# Mutational analysis of a nanobody designed against a DUF411 protein

The target was a DUF411 domain-containing protein from Gammaproteobacteria.

Target sequence: MSTPIRTLAALALTTALAFHPALAEQLDRLVVHKSPTCGCCGKWIDHMEANGFAVTPIDVADLGRIKREHDIWPAYRSCHTAVGEQTGYIFEGHVPARIVARFLADPPADAKGLSVPAMPVGSPGMEVGDKFMPYEVLLLQKDGGSRVYARIDSPDDQY

Starting nanobody, numbered sequentially along the chain: EVQLVESGGGVVQPGGSLRLSCAASGFTVRYYPMYWYRQAAGIERELIASIFISGSTYYVKSVKGRFTISRDNSENTMYLQMNSLRAEDTGLYYCATTIFDEEGNDMVTHWGQGTLVTVSS

A model of the two together, with the target as the first chain:
Amino acid sequence: MSTPIRTLAALALTTALAFHPALAEQLDRLVVHKSPTCGCCGKWIDHMEANGFAVTPIDVADLGRIKREHDIWPAYRSCHTAVGEQTGYIFEGHVPARIVARFLADPPADAKGLSVPAMPVGSPGMEVGDKFMPYEVLLLQKDGGSRVYARIDSPDDQY
Amino acid sequence: EVQLVESGGGVVQPGGSLRLSCAASGFTVRYYPMYWYRQAAGIERELIASIFISGSTYYVKSVKGRFTISRDNSENTMYLQMNSLRAEDTGLYYCATTIFDEEGNDMVTHWGQGTLVTVSS
């Protein structure tokens, strides 16, 4: 009677307390640089907020400067540039919130962020009826290159 | 200045083949997603095929298995190989791309002038 009860009680209490740290850093605050008149940028911000992200929008006159400061090559550019306030990760364009969350949960070591180049019709914030333009989400690499992170072939792939 | 010029359209019998070309200037085709659209009379222009930056491709159901999009980076040209052509494939075929302008402020969709494909018996 002297040994099994003490061991079981100690392990049970220790195990029950071990899960609490994982909740603190689920969603980074996004600082979103955009032009003052960008309607699709505002709709993307709404999408991100509806999916649990905190957003700080910043209207800028020279959005190109922001993209150059983060070494976002012209082929990867879109209408807005979001930067994770704590992590510094870049989210260029209409990246689905689900994909941003997946990236932040396990960021590849070579990554500086994600991009959806241009403004594909049907991406979050670019909805036009039932129209949909398949697109890729690119992983932006620290060395300036890219690789495919996700493929979005239908609206359902975004959620 | 971005320009896209389609060629290779013509008249072909059902079951026949055509190869369309889209010669590009003012940008490098390797680094941008590119698209083929078609427009039948009285219908809105519809996307039919895409080639992404990665080189991967997408086709709508009505052309999948019959059409192949590709690009030749050395010629700065995109292609559409169209096999097993049907009367319903008749229309104007456009290539397109979307590029962020050099001043860094706007995304612009660039279109070619179109090339006509007629599939007739």
């Amino acid at each position: 009677m002297s040994t099994p009860i003490r061991t079981l009680a100690a392990l049970a209490l220790t195990t029950a307390l071990a899960f609490h740290p994982a909740l603190a850093e689920q969603l980074d605050r996004l600082v979103v640089h955009k032009s003052p008149t960008c309607g699709c940028c505002g709709k993307w911000i709404d999408h991100m907020e509806a999916n649990g992200f905190a957003v700080t929008p910043i209207d800028v006159a020279d959005l190109g400067r922001i993209k150059r400061e983060h070494d976002i090559w012209p082929a990867y550019r879109s209408c807005h540039t979001a930067v994770g306030e704590q992590t510094g990760y870049i989210f260029e364009g209409h990246v689905p919130a689900r994909i941003v969350a997946r990236f932040l949960a396990d960021p590849p070591a070579d990554a500086k962020g994600l991009s959806v180049p241009a403004m594909p019709v049907g991406s979050p914030g670019m909805e036009v009826g039932d129209k949909f333009m398949p697109y890729e989400v690119l992983l932006l690499q620290k060395d300036g290159g890219s690789r495919v992170y996700a493929r979005i072939d239908s609206p359902d792939d975004q959620y | 200045e971005v320009q896209l010029v389609e060629s290779g359209g013509g008249v072909v019998q059902p079951g026949g083949s055509l190869r369309l070309s889209c010669a590009a200037s003012g940008f490098t085709v390797r680094y941008y997603p590119m698209y083929w659209y078609r427009q039948a009379a009285g219908i809105e222009r519809e996307l039919i095929a895409s080639i992404f930056i990665s080189g991967s491709t997408y086709y709508v159901k009505s052309v999948k298995g019959r059409f192949t999009i590709s690009r030749d980076n050395s010629e700065n040209t995109m292609y559409l190989q169209m096999n097993s052509l049907r009367a319903e494939d008749t229309g104007l075929y456009y290539c397109a791309t979307t590029i962020f302008d050099e001043e860094g402020n706007d995304m612009v969709t660039h279109w070619g002038q179109g090339t006509l494909v007629t599939v007739s018996s």

All structures and binding outcomes were predicted computationally, and none was measured.

(1) Y31V, in CDR1, was predicted to be neutral, leaving the starting design as the incumbent. Tyr31 had rested against target Trp73, whereas the smaller valine met target Ala75. The contact between aromatic rings appeared to be replaceable.

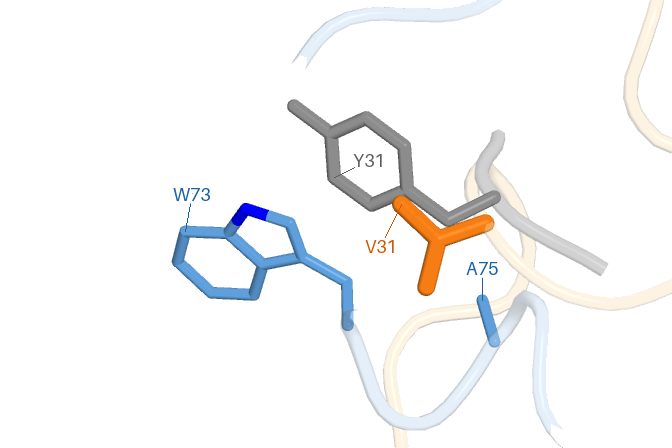
Y31V beside target Trp73 and Ala75, with the old side chain in gray, the new one in orange and target residues in blue. These views use one predicted model apiece and draw its polar contacts as dashes; the description keeps to bonds found in a majority of the models.

(2) S54A+T98A ranked far below the incumbent. Ser54 in CDR2 had hydrogen-bonded to target Glu136, and Thr98 in CDR3 had packed against target Ala118. The mutant could not be placed reliably on the target. Alanine lacks both the hydroxyl and threonine's bulk, so either mutation could have been responsible.

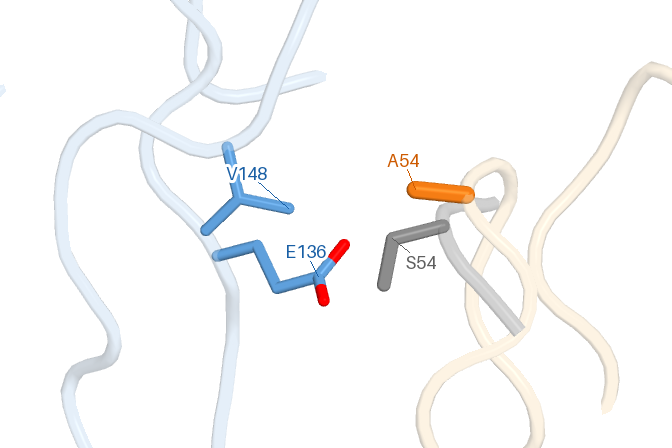
S54A with target Glu136 and Val148.

(3) F100Y, in CDR3, was predicted to be strongly beneficial and was carried forward. Phe100 had contacted target Lys67, Arg77 and Ser78. Tyrosine lay against target Leu63, Gly64, Lys67 and Arg77 and hydrogen-bonded to the Gly64 backbone, plausibly anchoring the loop to that helix. Other gains, including a salt bridge from binder Glu102 to target Arg68, may have contributed.

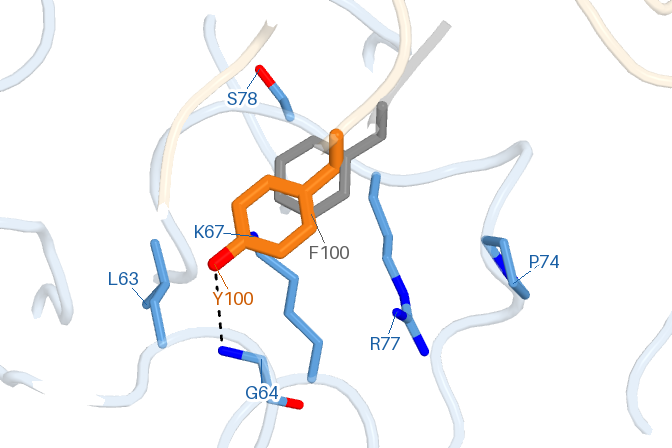
F100Y with target Leu63, Gly64, Lys67, Arg77 and Ser78.

(4) E102L, in CDR3, gave an expected weaker binder and was dropped. Glu102 had formed salt bridges with target Arg68 and Arg77, which leucine only grazed, and binder Tyr100 lost its hydrogen bond to target Gly64. A nonpolar side chain seemed poorly matched to this basic patch.

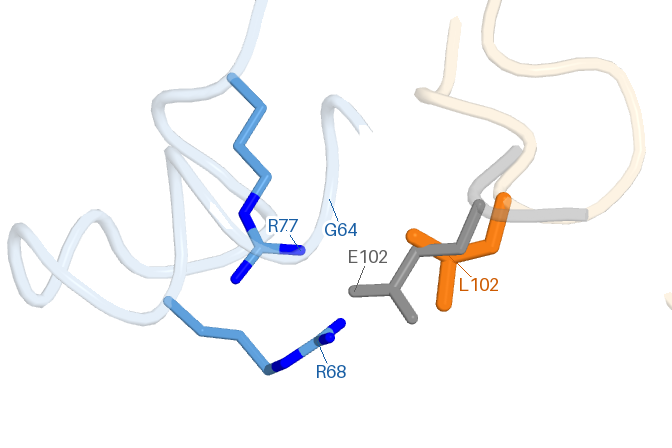
E102L with target Gly64, Arg68 and Arg77.

(5) N105F, in CDR3, ranked about level with the incumbent and was not kept. Hydrogen bonds from Asn105 to the backbone of target Ala61 and Leu63 gave way to packing against target Ala61 and Asp62, perhaps an even trade.

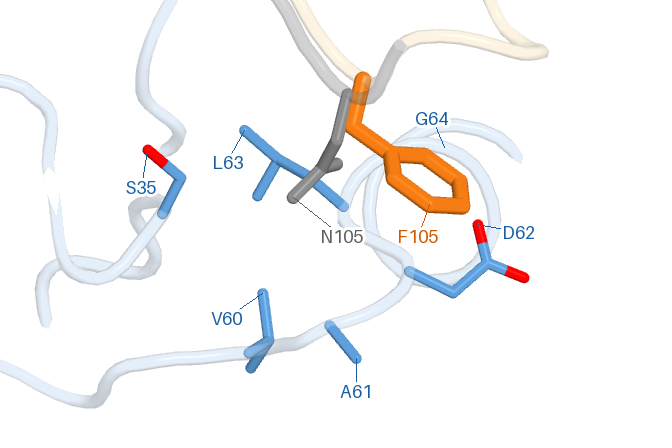
N105F with target Ala61, Asp62 and Leu63.

(6) Y100F+M107R, both in CDR3, was predicted to be strongly deleterious. Met107 had nestled among target Arg77, Ser78, Cys79, Ala118 and Met119, and the mutant yielded no dependable binding geometry. A positive charge might fit poorly there, but undoing the earlier tyrosine gain could itself have explained the drop.

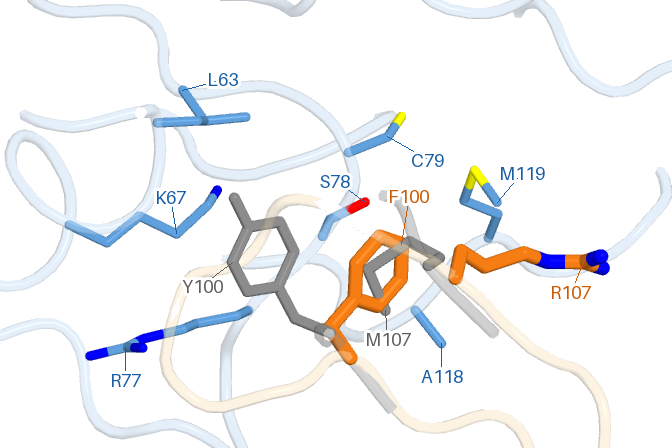
Y100F+M107R with target Leu63, Lys67, Arg77, Cys79, Ala118 and Met119.

(7) G104L, in CDR3, ranked higher and joined F100Y in the incumbent. Neither glycine nor leucine held a persistent target contact. Elsewhere, binder Ile53 gained packing against target Tyr76, and binder Asn105 a hydrogen bond to the target Gly64 backbone. Replacing a flexible glycine may have helped indirectly by restricting the loop's shape.

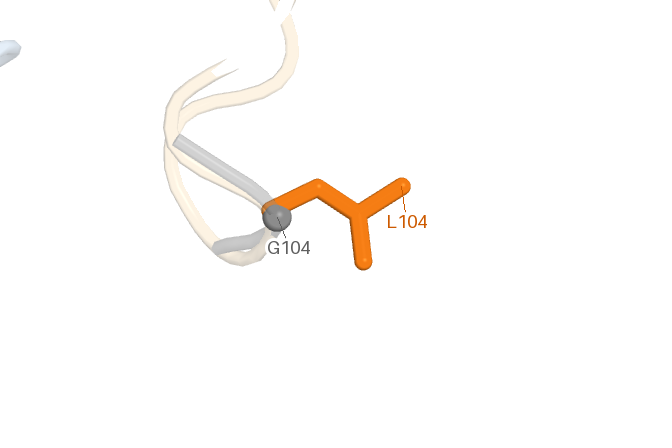
G104L, with no target residue near enough to draw.

(8) Y32D, in CDR1, was expected to be a much weaker binder and was rejected. Tyr32 had covered target Pro74 and Ala75, whereas aspartate scarcely reached Ala75. A short, charged side chain was presumably a poor substitute for a ring on this nonpolar helical surface.

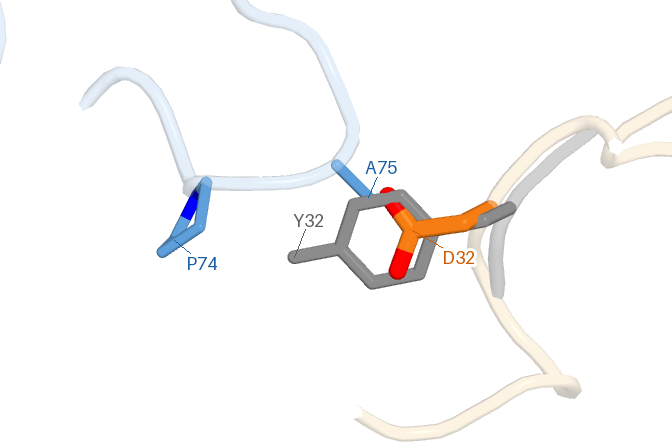
Y32D with target Pro74 and Ala75.

(9) D106W, in CDR3, left the ranking essentially unchanged and was not adopted. Asp106 had no stable partner on the target, while tryptophan reached target Cys38. The added hydrophobic contact brought no evident advantage.

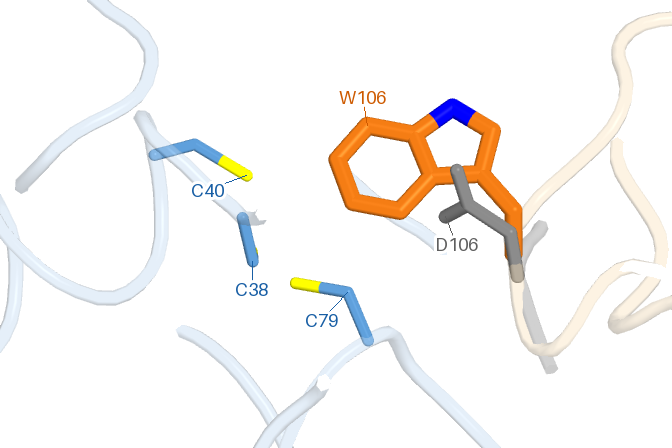
D106W with target Cys38, Cys40 and Cys79.

(10) Y100T ranked lower than the incumbent. Threonine retained contact with target Arg77 but lost tyrosine's packing against target Gly64 and Lys67 and its hydrogen bond to Gly64. Binder Asn105 also exchanged a backbone partner, target Gly64, for Val60. Threonine has a hydroxyl but was probably too short to span the site.

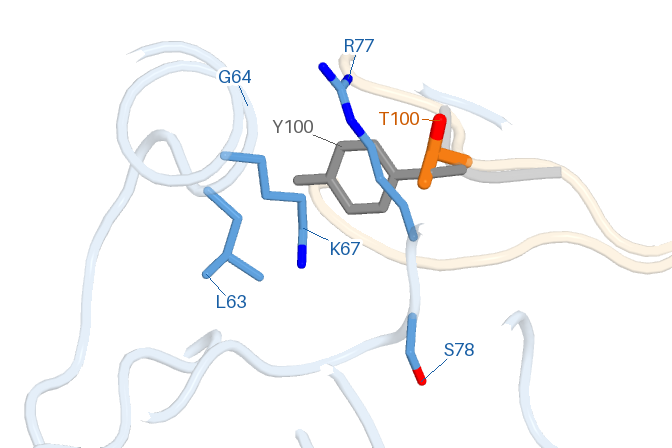
Y100T with target Gly64, Lys67 and Arg77.

(11) F52I, in CDR2, was predicted to be highly deleterious and was discarded. Phe52 had lain across target Pro134, Tyr135, Glu136 and Arg151, of which isoleucine touched only Glu136. The backbone hydrogen bond from binder Thr57 to target Arg151 also disappeared. This mostly strand surface apparently needed a broad, flat ring more than hydrophobicity alone.

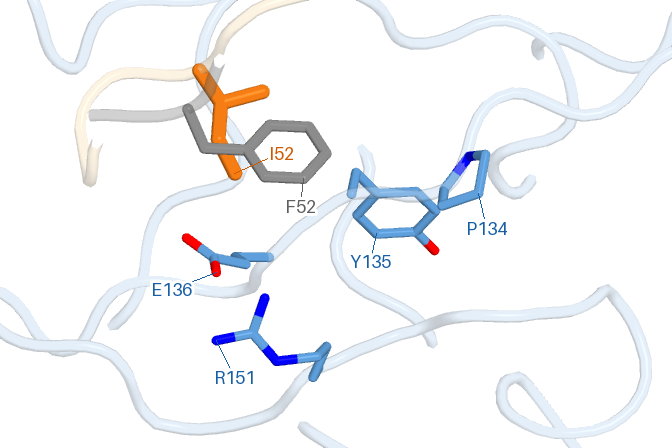
F52I with target Pro134, Tyr135, Glu136 and Arg151.

(12) Y31V+E102Q was predicted to be neutral, and the incumbent stood. Val31 again met target Ala75 instead of Trp73. Gln102 replaced the salt bridges with hydrogen bonds to target Asp62 and Arg68, while binder Ile53 gained contact with target Leu138. These interactions may have offset the lost charge pairing.

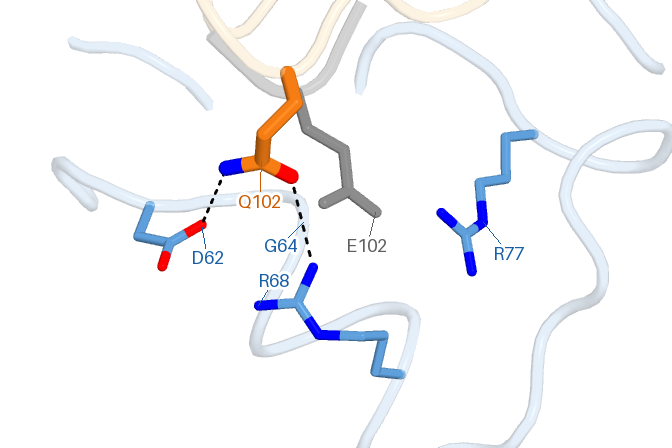
E102Q with target Asp62, Arg68 and Arg77.

(13) E102W fell far below the incumbent in rank. The salt bridges to target Arg68 and Arg77 vanished, and tryptophan found no lasting contact in their place. As with leucine, the result suggested that this position needed a polar partner for the arginines.

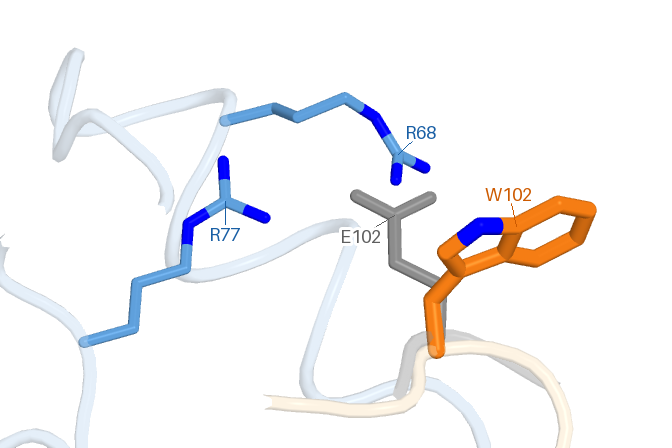
E102W with target Arg68 and Arg77.

(14) N105D made no appreciable difference to predicted binding and was set aside. Aspartate kept the hydrogen bonds to the backbone of target Leu63 and Gly64, lost that to Ala61, and brought a negative charge near target Asp62. The retained bonds may have made any repulsion tolerable.

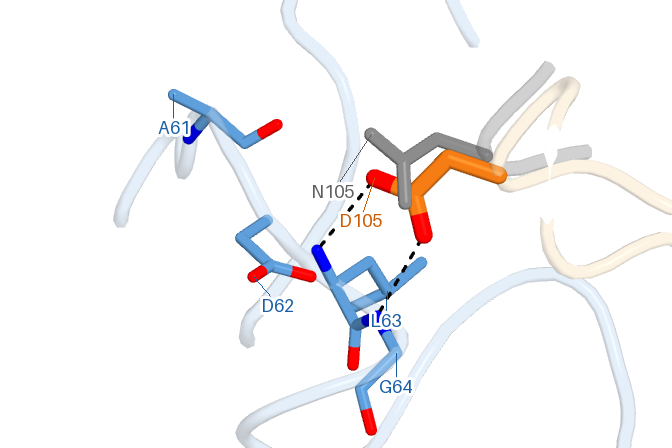
N105D with target Ala61, Asp62, Leu63 and Gly64.

(15) Y32K ranked much lower and was rejected. Lysine hydrogen-bonded to the backbone of target Pro74 but did not reproduce tyrosine's packing against Pro74 and Ala75. Because both charges had now fared badly here, loss of the ring's packing was the likelier cause.

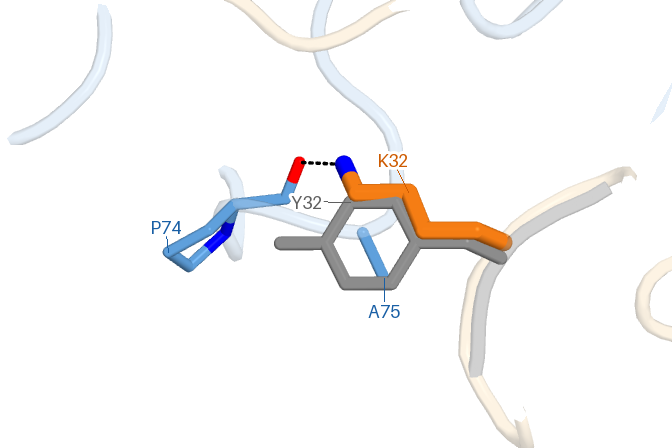
Y32K with target Pro74 and Ala75.

(16) Y31F+T57W ranked alongside the incumbent without displacing it. Phe31 lost the contact with target Trp73 and only brushed target Ala75. In CDR2, Trp57 preserved the hydrogen bond to target Arg151, probably because that bond used the binder's backbone rather than its side chain.

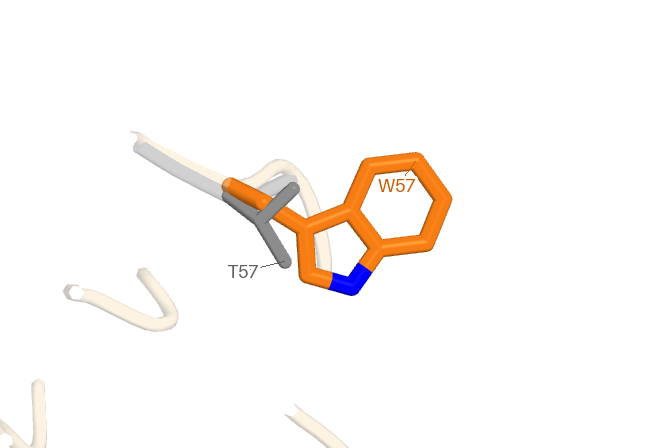
T57W, with no target residue near enough to draw.

(17) P33E+Y100F was expected to be a stronger binder and became the incumbent. Neither proline nor glutamate at CDR1 position 33 contacted the target consistently. Phe100 lost the hydrogen bond to target Gly64 but kept tyrosine's packing and added target Leu63. Binder Ile53 gained contacts with target Ala75 and Leu138, while binder Ser56 and Asn105 lost hydrogen bonds to target Arg151 and Gly64, respectively. The contacts did not clearly explain the gain, particularly as tyrosine had earlier far outranked phenylalanine, and neither mutation could be credited alone.

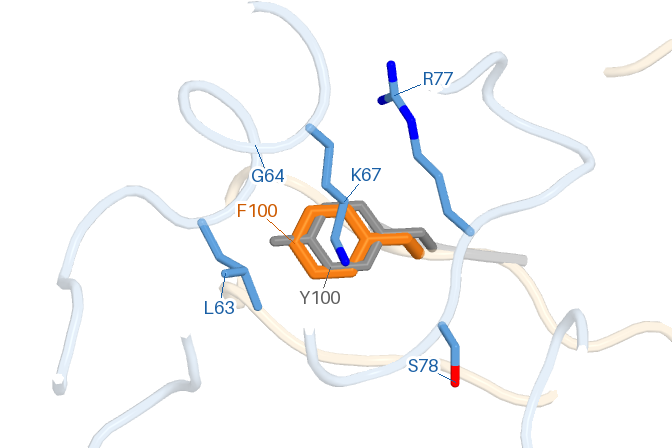
Y100F with target Leu63, Gly64, Lys67 and Arg77.

(18) E102Q, now on its own, was predicted to be neutral and was not retained. Glu102 had paired with target Arg68 and Arg77 but also sat near the like-charged target Asp62. Glutamine hydrogen-bonded to Asp62 and Arg68, suggesting that a polar amide could serve as well as a charge.

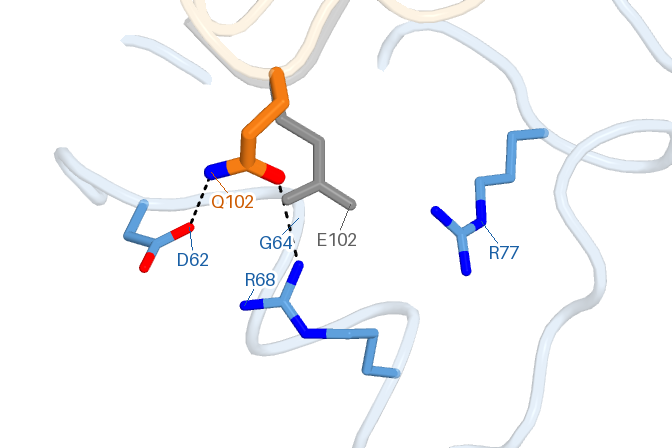
E102Q with target Asp62, Gly64, Arg68 and Arg77.

The best design overall was mutant 17, which ranked far above the start and had a confidently predicted interface. Its net mutations were P33E+G104L, position 100 having returned to phenylalanine.

Final sequence: EVQLVESGGGVVQPGGSLRLSCAASGFTVRYYEMYWYRQAAGIERELIASIFISGSTYYVKSVKGRFTISRDNSENTMYLQMNSLRAEDTGLYYCATTIFDEELNDMVTHWGQGTLVTVSS

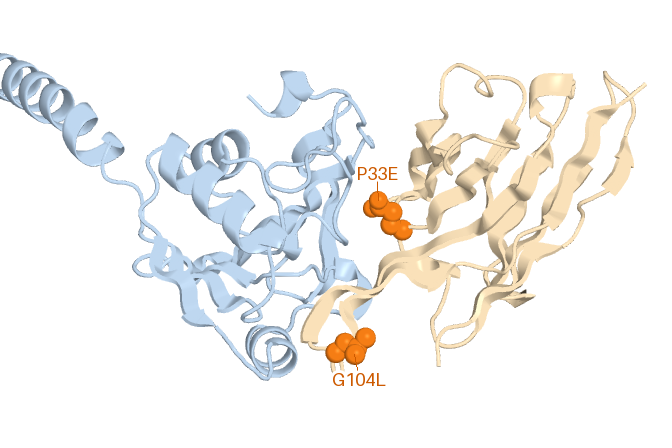
The final complex, with the target in pale blue, the binder in pale orange and the side chains changed by P33E+G104L as orange spheres.

Taken together, the predictions favored aromatic side chains at three binder positions: Tyr32 on target Pro74 and Ala75, Phe52 across target Pro134 to Glu136 and Arg151, and tyrosine or phenylalanine at 100, depending on the surrounding sequence, against target Gly64, Lys67 and Arg77. At binder position 102 they favored glutamate or glutamine facing target Arg68. Leucine was preferred to glycine at 104 despite lacking a steady contact, whereas Glu33 was supported only together with Phe100.

The modelled interface also included hydrogen bonds from binder Ser54 and Ser56 to target Glu136, and packing of binder Thr98 and Met107 around target Ala118, although none of these was tested alone. Binder positions 31, 57, 105 and 106 tolerated the mutations tried. The predictions argued against charged residues at 32, smaller branched side chains at 52 or 100, hydrophobic residues at 102, and trimming both 54 and 98 to alanine.